Engineer: This site on an actinomycete L-rhamnose mutarotase sets a greasy helical patch among prolines and acidic side chains. How does a nanobody cover the patch without burying those charges unpaired?

The target sequence is: METVALHTRLKPGQEEAYEAAHARIPDDLDAALRAAGVRSWRIWRSGLDLFHVVEVDDYAAMMEKMHGHPADIPWQEKMDEFLDAPLDYDSGSSAAKFVWELP

The starting nanobody, numbered sequentially rather than by an antibody scheme, is: QVQLQESGGGLVQAGGSLRLSCAVSGSTSRILFFGWYRQAPGKQREFVASITRRGSTYYRDSVKGRFTISRDNAKNTVYLQMNSLKPEDTAVYYCNAIALIDEEDLTAEQYWGQGTQVTVSS

Modelled complex:
Amino acid sequence: METVALHTRLKPGQEEAYEAAHARIPDDLDAALRAAGVRSWRIWRSGLDLFHVVEVDDYAAMMEKMHGHPADIPWQEKMDEFLDAPLDYDSGSSAAKFVWELP
Amino acid sequence: QVQLQESGGGLVQAGGSLRLSCAVSGSTSRILFFGWYRQAPGKQREFVASITRRGSTYYRDSVKGRFTISRDNAKNTVYLQMNSLKPEDTAVYYCNAIALIDEEDLTAEQYWGQGTQVTVSS
Repeated sequence: METVALHTRLKPGQEEAYEAAHARIPDDLDAALRAAGVRSWRIWRSGLDLFHVVEVDDYAAMMEKMHGHPADIPWQEKMDEFLDAPLDYDSGSSAAKFVWELP
Repeated sequence: QVQLQESGGGLVQAGGSLRLSCAVSGSTSRILFFGWYRQAPGKQREFVASITRRGSTYYRDSVKGRFTISRDNAKNTVYLQMNSLKPEDTAVYYCNAIALIDEEDLTAEQYWGQGTQVTVSS
């Protein structure tokens, strides 16, 4: 079980469209994420900044399973419309460094 | 209705080069993603390289720097340039495409070619 924090950023003016798209994600995408080991995925927005907290069995394995997945490709194409810097499963460039927790 | 046909495979000595082609026909306007995969005998099919509609590329670590994926929209063809070939690159190489079929539901279909054999001798 891993906890991963990610940061992504919206293009100006895309805030409402992004939130609307996440009101209900496609069923195939939901199923694919769960099959890839995702236990939960939460997203917060502050201005144009998006903060993700992902609970996953193995983040590197999840990224490998999701790359090129037919349920994910259309979703990532849609997210590219909203994002200034899209989520990069493959390079980990969106990953934030863990600093501290209160247990 | 997307059809994919690979060509350009063959026998090559280690250190050599091959260029694979994937001819794309049918309803090509909704294709979001092309991929090259490979499968050696007794092993699972594995990802090699991909290119999105917007031109972003990604490579398996073991081929990065040696292989280049590209596309030519005028010819409806996707290429895999394979340089510095090694015996472990020996496999059947498959072309893959993912096409959007329902924009509202974001439903997509996956298409595969029949494969082309690449054999790298030492």

Analyst: Every structure and binding outcome here is computed, and none is measured. At the start, the binder's Leu32, Phe33, Ile98, Leu100, Leu106 and Ala108 gather around the target's Ile73 and Pro74. Its CDR2 arginines, Arg53 and Arg54, pair with target Glu77 and Asp80. Each variant is compared with its parent, the best design so far.

Engineer: Should Ala108Gly go into the affinity-maturation round?

Analyst: It's optional; predicted binding is about the same, so the parent stays. This CDR3 alanine rests on target Pro74, whereas glycine only grazes Pro70 and Pro74. Binder Leu106 also leaves Pro74. The methyl group seems dispensable.

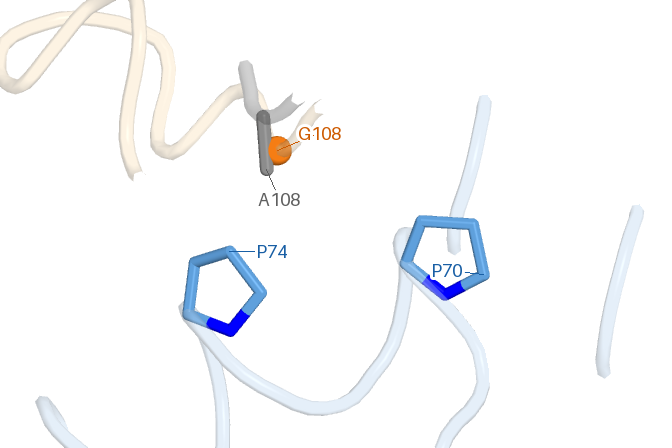
Ala108Gly beside target Pro70 and Pro74, with the old side chain gray, the new one orange and target residues blue. Each close-up shows one of several predicted models, with close polar atoms joined by dashes; the discussion ignores those that don't recur across predictions.

Engineer: If the parent acquires Ile98His+Leu106Trp+Ala108Phe, which way does binding move?

Analyst: Sharply downward, most likely, with no reliable pose predicted. In the parent, Ile98 covers target Gly68, Pro70 and Ile73, while Leu106 covers Pro26, Pro74 and Trp75. Three new rings may overcrowd this face of CDR3, though none can be singled out.

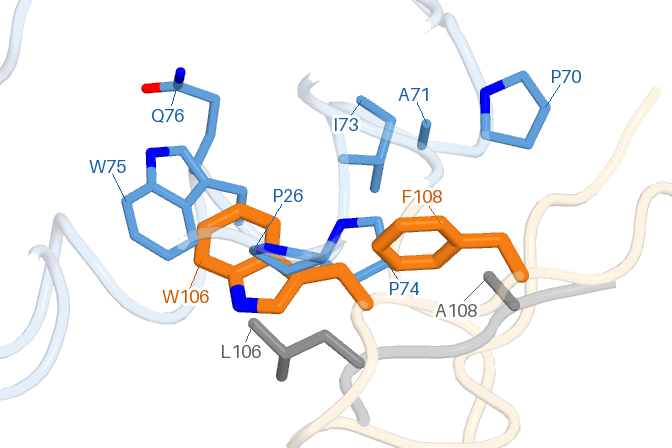
Leu106Trp and Ala108Phe overlaid on the parent's pose, near target Pro26, Pro70, Pro74 and Trp75.

Engineer: Is the interaction likely to be reinforced by Gln110Tyr?

Analyst: No, it's predicted to be badly undermined, and the pose becomes uncertain. This CDR3 glutamine only brushes target Gly68 and Pro70, so lost contacts explain little. A rigid ring may not fit against that loop.

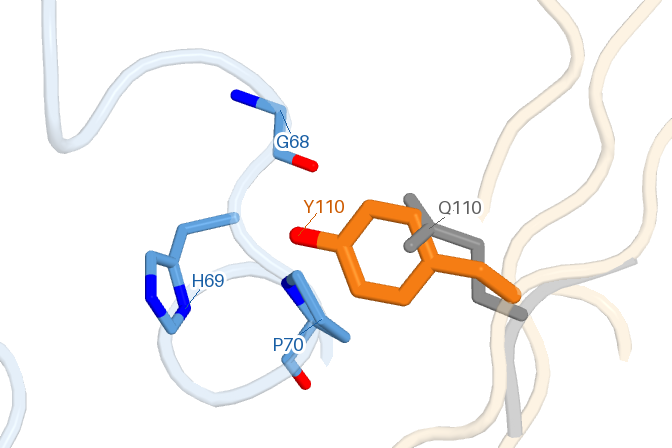
Gln110Tyr overlaid on the parent's pose, beside target Gly68, His69 and Pro70.

Engineer: Would you expect Thr107Lys to help the binder engage?

Analyst: Yes, it's predicted to help, and this becomes the parent. The CDR3 threonine has no lasting target contact. Lysine, longer and positively charged, reaches target Asp28 and forms a salt bridge, which plausibly explains the gain.

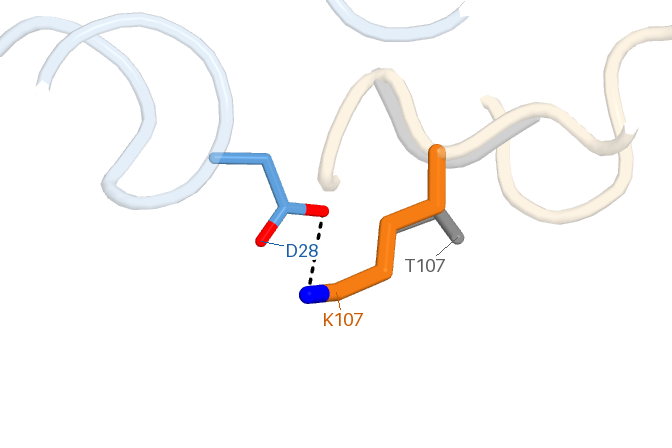
Thr107Lys with target Asp28.

Engineer: How's binding affected by Leu32Tyr+Arg54Gly+Asp105Ser+Ala108Phe?

Analyst: Very negatively in the prediction, which finds no dependable pose. The parent's Leu32, in CDR1, lies against target Ile73, Pro74 and Glu77, and its Arg54 now pairs with Glu77. Glycine cannot make that bridge, and phenylalanine may crowd target Pro70 and Pro74. Asp105 only skims target Pro26.

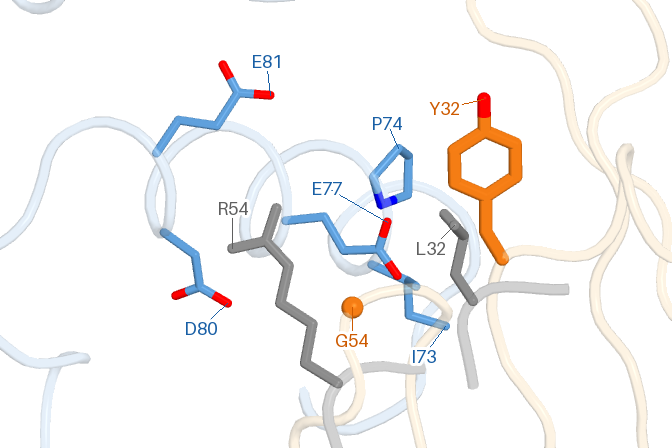
Leu32Tyr and Arg54Gly near target Ile73, Pro74, Glu77, Asp80 and Glu81.

Engineer: Should Tyr58Ser+Leu106Val+Gln110Arg go into the next round?

Analyst: No, it's predicted to weaken binding. In CDR2, Tyr58 lies against target His67 and Asp90, while serine keeps only a hydrogen bond to Asp90. Valine gives up Leu106's spread over target Pro26, Trp75 and Lys78 and scarcely reaches Pro74. Binder Lys107 loses its bridge too. Arg110 gains a hydrogen bond to the backbone of target Gly68, apparently too little to compensate.

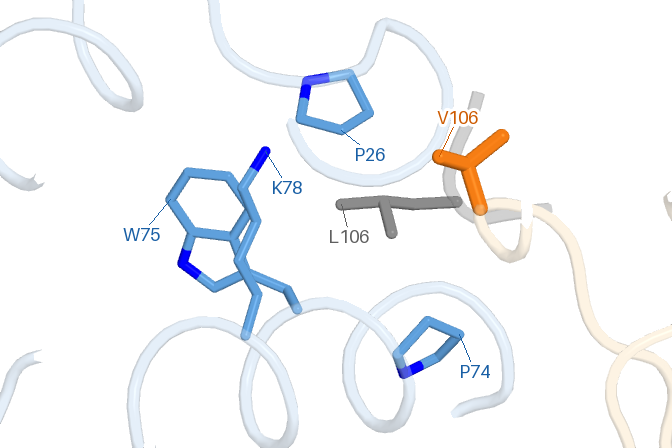
Leu106Val with target Pro26, Pro74, Trp75 and Lys78.

Engineer: Suppose the parent takes Leu32Tyr+Arg54His+Asp105Met. Where does binding go?

Analyst: Far downward, the prediction says. Tyr32 keeps target Ile73 and Glu77 but loses Pro74. His54 hydrogen-bonds to Glu77 in place of a salt bridge, and Met105 stays marginal. Weaker charge pairing and poorer packing could both contribute.

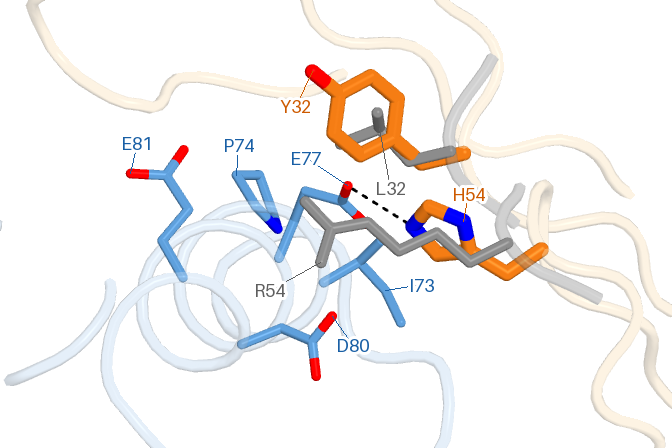
Leu32Tyr and Arg54His near target Ile73, Pro74, Glu77, Asp80 and Glu81.

Engineer: Is Ser56Arg+Tyr58Lys+Ala108Gly likely to reinforce the interaction?

Analyst: Yes, it's likely reinforced, and this is the new parent. Ser56 has no stable contact, but arginine reaches target Pro86. Lys58 preserves tyrosine's packing on target His67 and Asp90 and adds a salt bridge to Asp90. Gly108 again loosens CDR3's contact with target Pro74. Since glycine was neutral alone, the CDR2 pair probably supplies the gain.

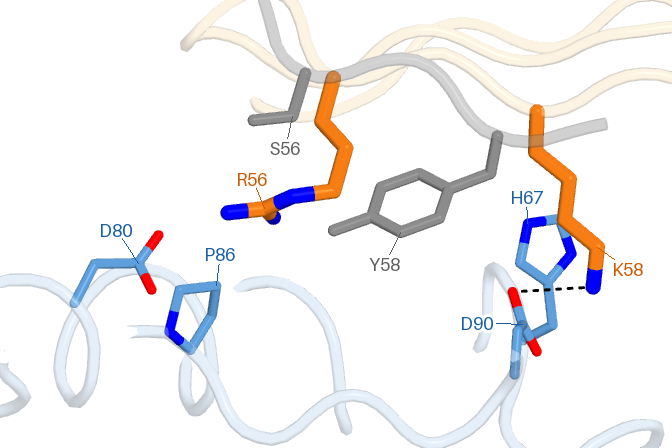
Tyr58Lys and Ser56Arg with target His67, Asp80, Pro86 and Asp90.

Engineer: Would you expect Ser29Asp+Arg30Pro+Phe33Tyr+Phe34Met to help?

Analyst: Yes, it should help, by the prediction, and all four carry forward. Tyr33 keeps phenylalanine's packing on target Gly68 and Ile73 and adds a hydrogen bond to His67. Binder Lys58 also gains one to His67, while Leu32 leaves target Glu77. The other three positions make no lasting target contact but might shape CDR1, so tyrosine cannot take sole credit.

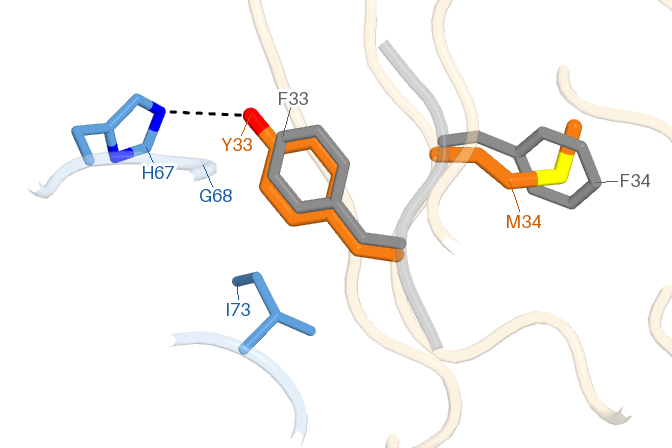
Phe33Tyr and Phe34Met with target His67, Gly68 and Ile73.

Engineer: How does Tyr33Arg+Ser50Gly+Leu106Tyr+Gly108Arg affect binding?

Analyst: Predicted binding falls steeply, and no pose is convincing. Ser50 only grazes target His67, but the variant also removes Tyr33's ring and enlarges Leu106. The parent's Gly108 now makes a backbone-to-backbone hydrogen bond with target Pro70, a close approach that may leave no room for arginine.

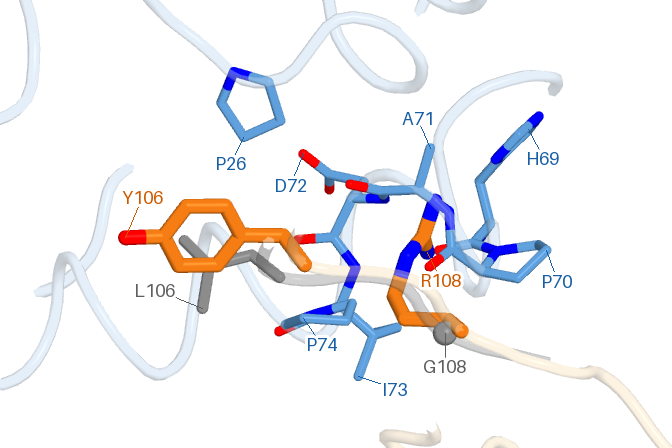
Leu106Tyr and Gly108Arg overlaid on the parent's pose, near target Pro26, Pro70, Ile73 and Pro74.

Engineer: Does Ser50Arg+Arg54Pro+Ile98Glu+Leu100Ile belong in the maturation round?

Analyst: No, it's predicted to undermine binding severely, leaving the pose unresolved. Glutamate would put a charge where Ile98 meets nonpolar target Pro70 and Ile73. Proline could distort CDR2, where Arg54 lies against target Glu77. The other replacements alter residues beside target His67 and Pro74, so the cause is unclear.

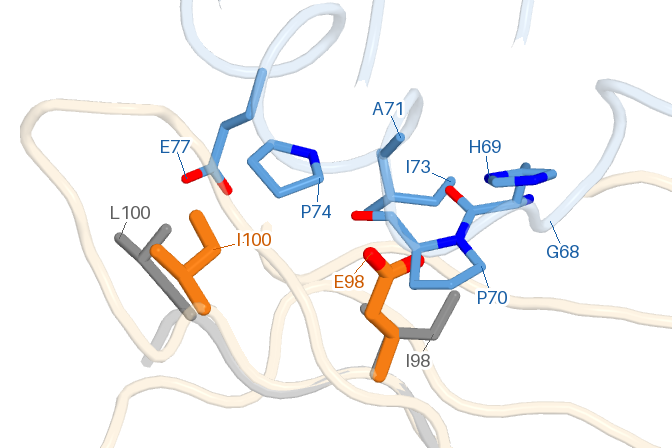
Ile98Glu and Leu100Ile overlaid on the parent's pose, near target Gly68, Pro70, Ile73 and Pro74.

Engineer: If the parent gains Glu109Trp, which direction does binding take?

Analyst: Probably neither; the prediction is about flat and the parent stays. Both side chains only skim target Pro70, suggesting that this CDR3 position points away from the interface. Binder Arg54 picks up a bridge to target Asp80 without evident benefit.

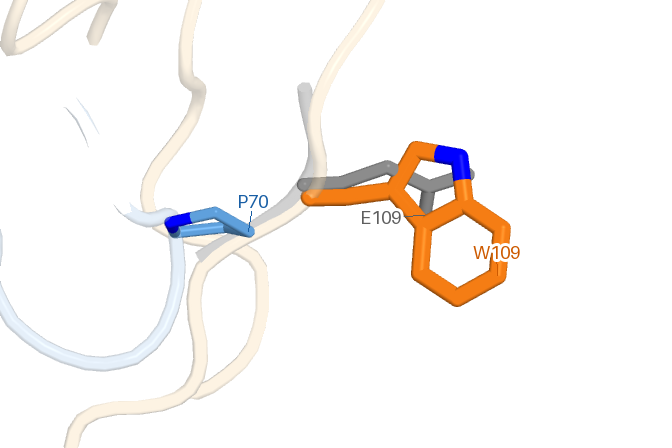
Glu109Trp with target Pro70.

Engineer: Is the interaction likely to be strengthened by Leu32Phe+Arg56Glu+Asp105Glu+Gly108Ser?

Analyst: No, it's likely much weakened. The parent's Arg56 now bridges to target Asp80, and glutamate puts a like charge beside that acid, so repulsion is a plausible cause. Binder Leu106 also trades target Lys78 for Pro74, and Glu105 stays peripheral. Phe32 and Ser108 add packing and Arg54 bridges to target Glu77, but more contact need not mean a better fit.

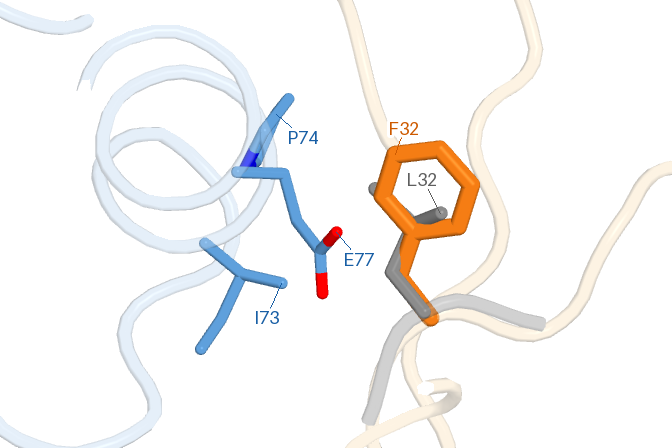
Leu32Phe with target Ile73, Pro74 and Glu77.

Engineer: Would you expect Arg56Leu to help engagement?

Analyst: No, predicted engagement is about unchanged, so arginine stays. Leucine loses the bridge to target Asp80 but still rests on Pro86. That bridge therefore seems optional. Giving up an attraction is different from introducing a repulsion.

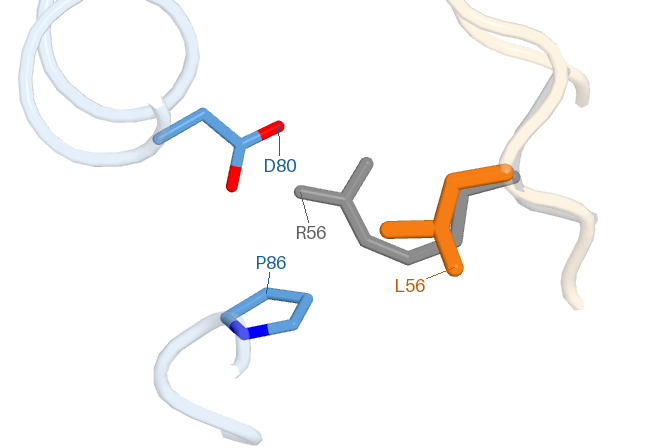
Arg56Leu with target Asp80 and Pro86.

Engineer: How's binding affected by Gly108Leu?

Analyst: Very negatively, according to the prediction, and the pose is no longer trustworthy. Glycine brings the CDR3 backbone against target Pro70, where leucine probably cannot fit. This isolated replacement also makes the earlier phenylalanine and arginine here look suspect.

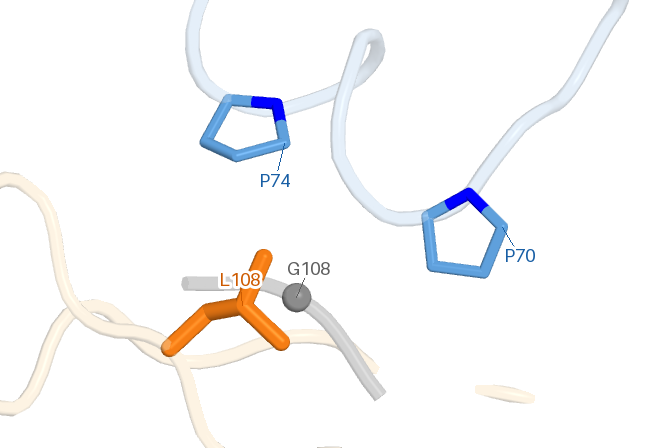
Gly108Leu with target Pro70 and Pro74.

Engineer: Should Leu100Thr go into the round?

Analyst: No, it's predicted to reduce binding. Leucine packs against target Pro74, and the shorter, more polar threonine loses touch. Binder Lys58 also drops its hydrogen bond to target His67. New contacts from binder Leu32 and Arg54 to target Glu77 apparently don't make up for that.

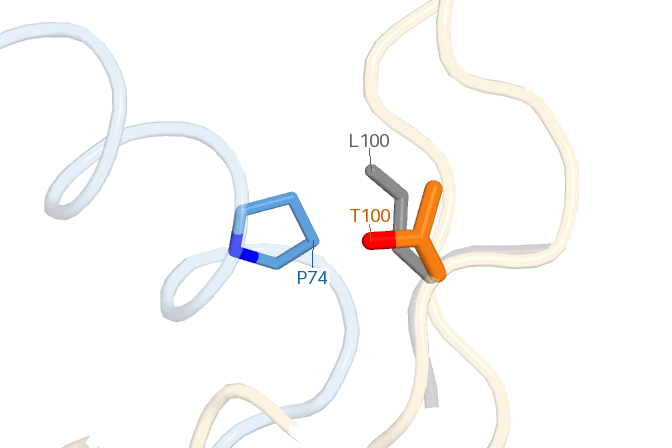
Leu100Thr with target Pro74.

Engineer: With Ser50Thr+Arg56Tyr+Leu106Val, which way would binding move?

Analyst: Downward, most likely. Locally, little seems amiss: Thr50 packs against target His67, Tyr56 keeps Pro86 while losing the Asp80 bridge, and Val106 holds leucine's partners and adds Pro74. Binder Leu32 and Arg54 even gain contacts with target Glu77. But the hydrogen bonds from binder Lys58 to His67 and Gly108 to Pro70 vanish, suggesting a less favorable seating.

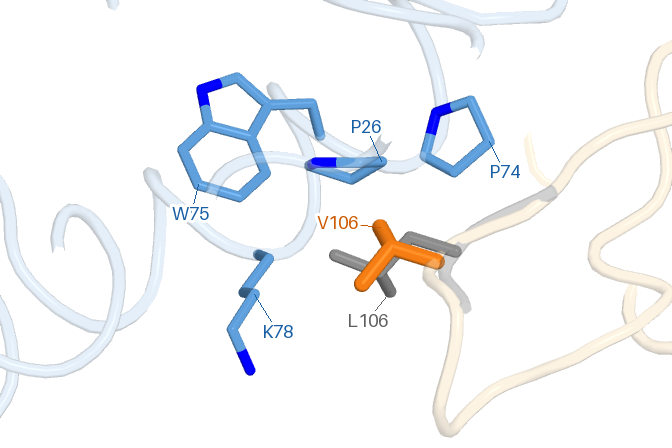
Leu106Val with target Pro26, Pro74, Trp75 and Lys78.

Engineer: Is Arg56Asn+Ile98Tyr+Leu106Val+Lys107Asn likely to reinforce the interaction?

Analyst: No, the prediction is far poorer, with no credible pose. Tyrosine may be too large for Ile98's place against target Gly68, Pro70 and Ile73. The variant also shortens Leu106 and removes two positive charges near target acids, although Lys107 only brushes Asp28 in this parent.

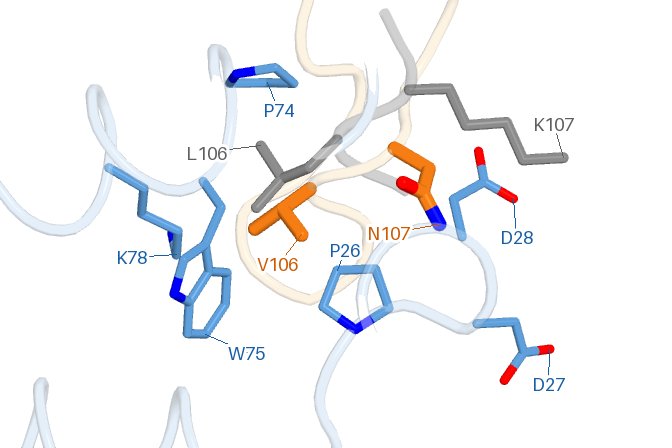
Leu106Val and Lys107Asn overlaid on the parent's pose, near target Pro26, Asp28, Trp75 and Lys78.

Engineer: Would you expect Leu32Trp+Tyr33Thr+Leu100Trp to help?

Analyst: No, it's expected to hinder engagement greatly, and the pose is again uncertain. Two tryptophans may crowd target Pro74, where the leucines sit. Threonine probably cannot span target His67 and Ile73 as Tyr33 does.

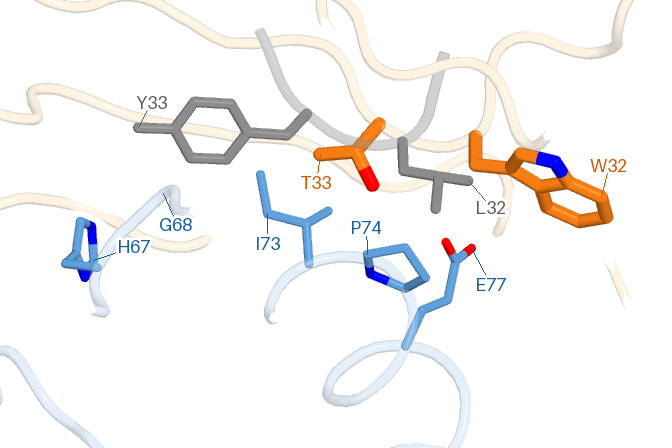
Tyr33Thr and Leu32Trp near target His67, Gly68, Ile73, Pro74 and Glu77.

Engineer: Which design comes out best overall?

Analyst: The one carrying Ser29Asp+Arg30Pro+Phe33Tyr+Phe34Met+Ser56Arg+Tyr58Lys+Thr107Lys+Ala108Gly. It has a confident modelled interface and is predicted to bind far better than the start.

Its sequence is: QVQLQESGGGLVQAGGSLRLSCAVSGSTDPILYMGWYRQAPGKQREFVASITRRGRTKYRDSVKGRFTISRDNAKNTVYLQMNSLKPEDTAVYYCNAIALIDEEDLKGEQYWGQGTQVTVSS

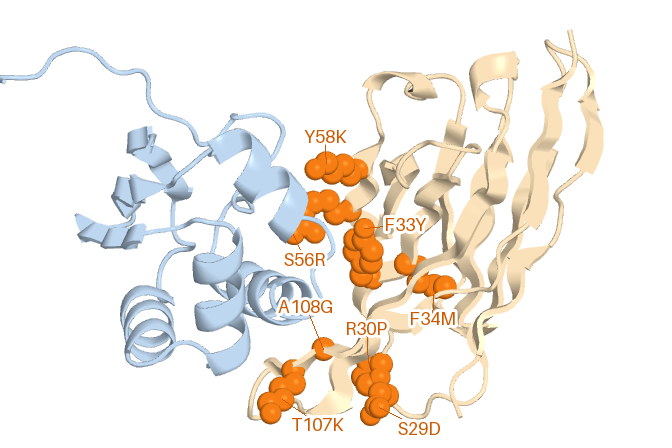
The final complex, with the target pale blue, the binder pale orange and side chains that differ from the start as orange spheres.

Engineer: What does this target want from a binder?

Analyst: The predictions favor a snug aliphatic center: binder Leu32, Ile98 and Leu100 around target Ile73 and Pro74, with Leu106 over Pro26, Trp75 and Lys78. Binder position 108 should stay tiny, glycine or alanine. At target His67, they favor packing and hydrogen bonds from binder Tyr33 and Lys58, backed by framework Phe47. Binder Gln110 suits the backbone of target Gly68.

Around that center they favor positive side chains, with binder Arg53 and Arg54 at target Glu77 and Lys58 at Asp90. Binder Lys107 is favored too, though its bridge to target Asp28 doesn't persist. Binder position 56 accepts arginine or leucine against target Pro86, and 109 tolerates bulk.

They argue against bulk at binder position 108, tyrosine at 110 and a small polar residue at 100. Less certainly, because those replacements come in groups, they disfavor rings at 32, 98 and 106, valine at 106, and an acid facing target Asp80.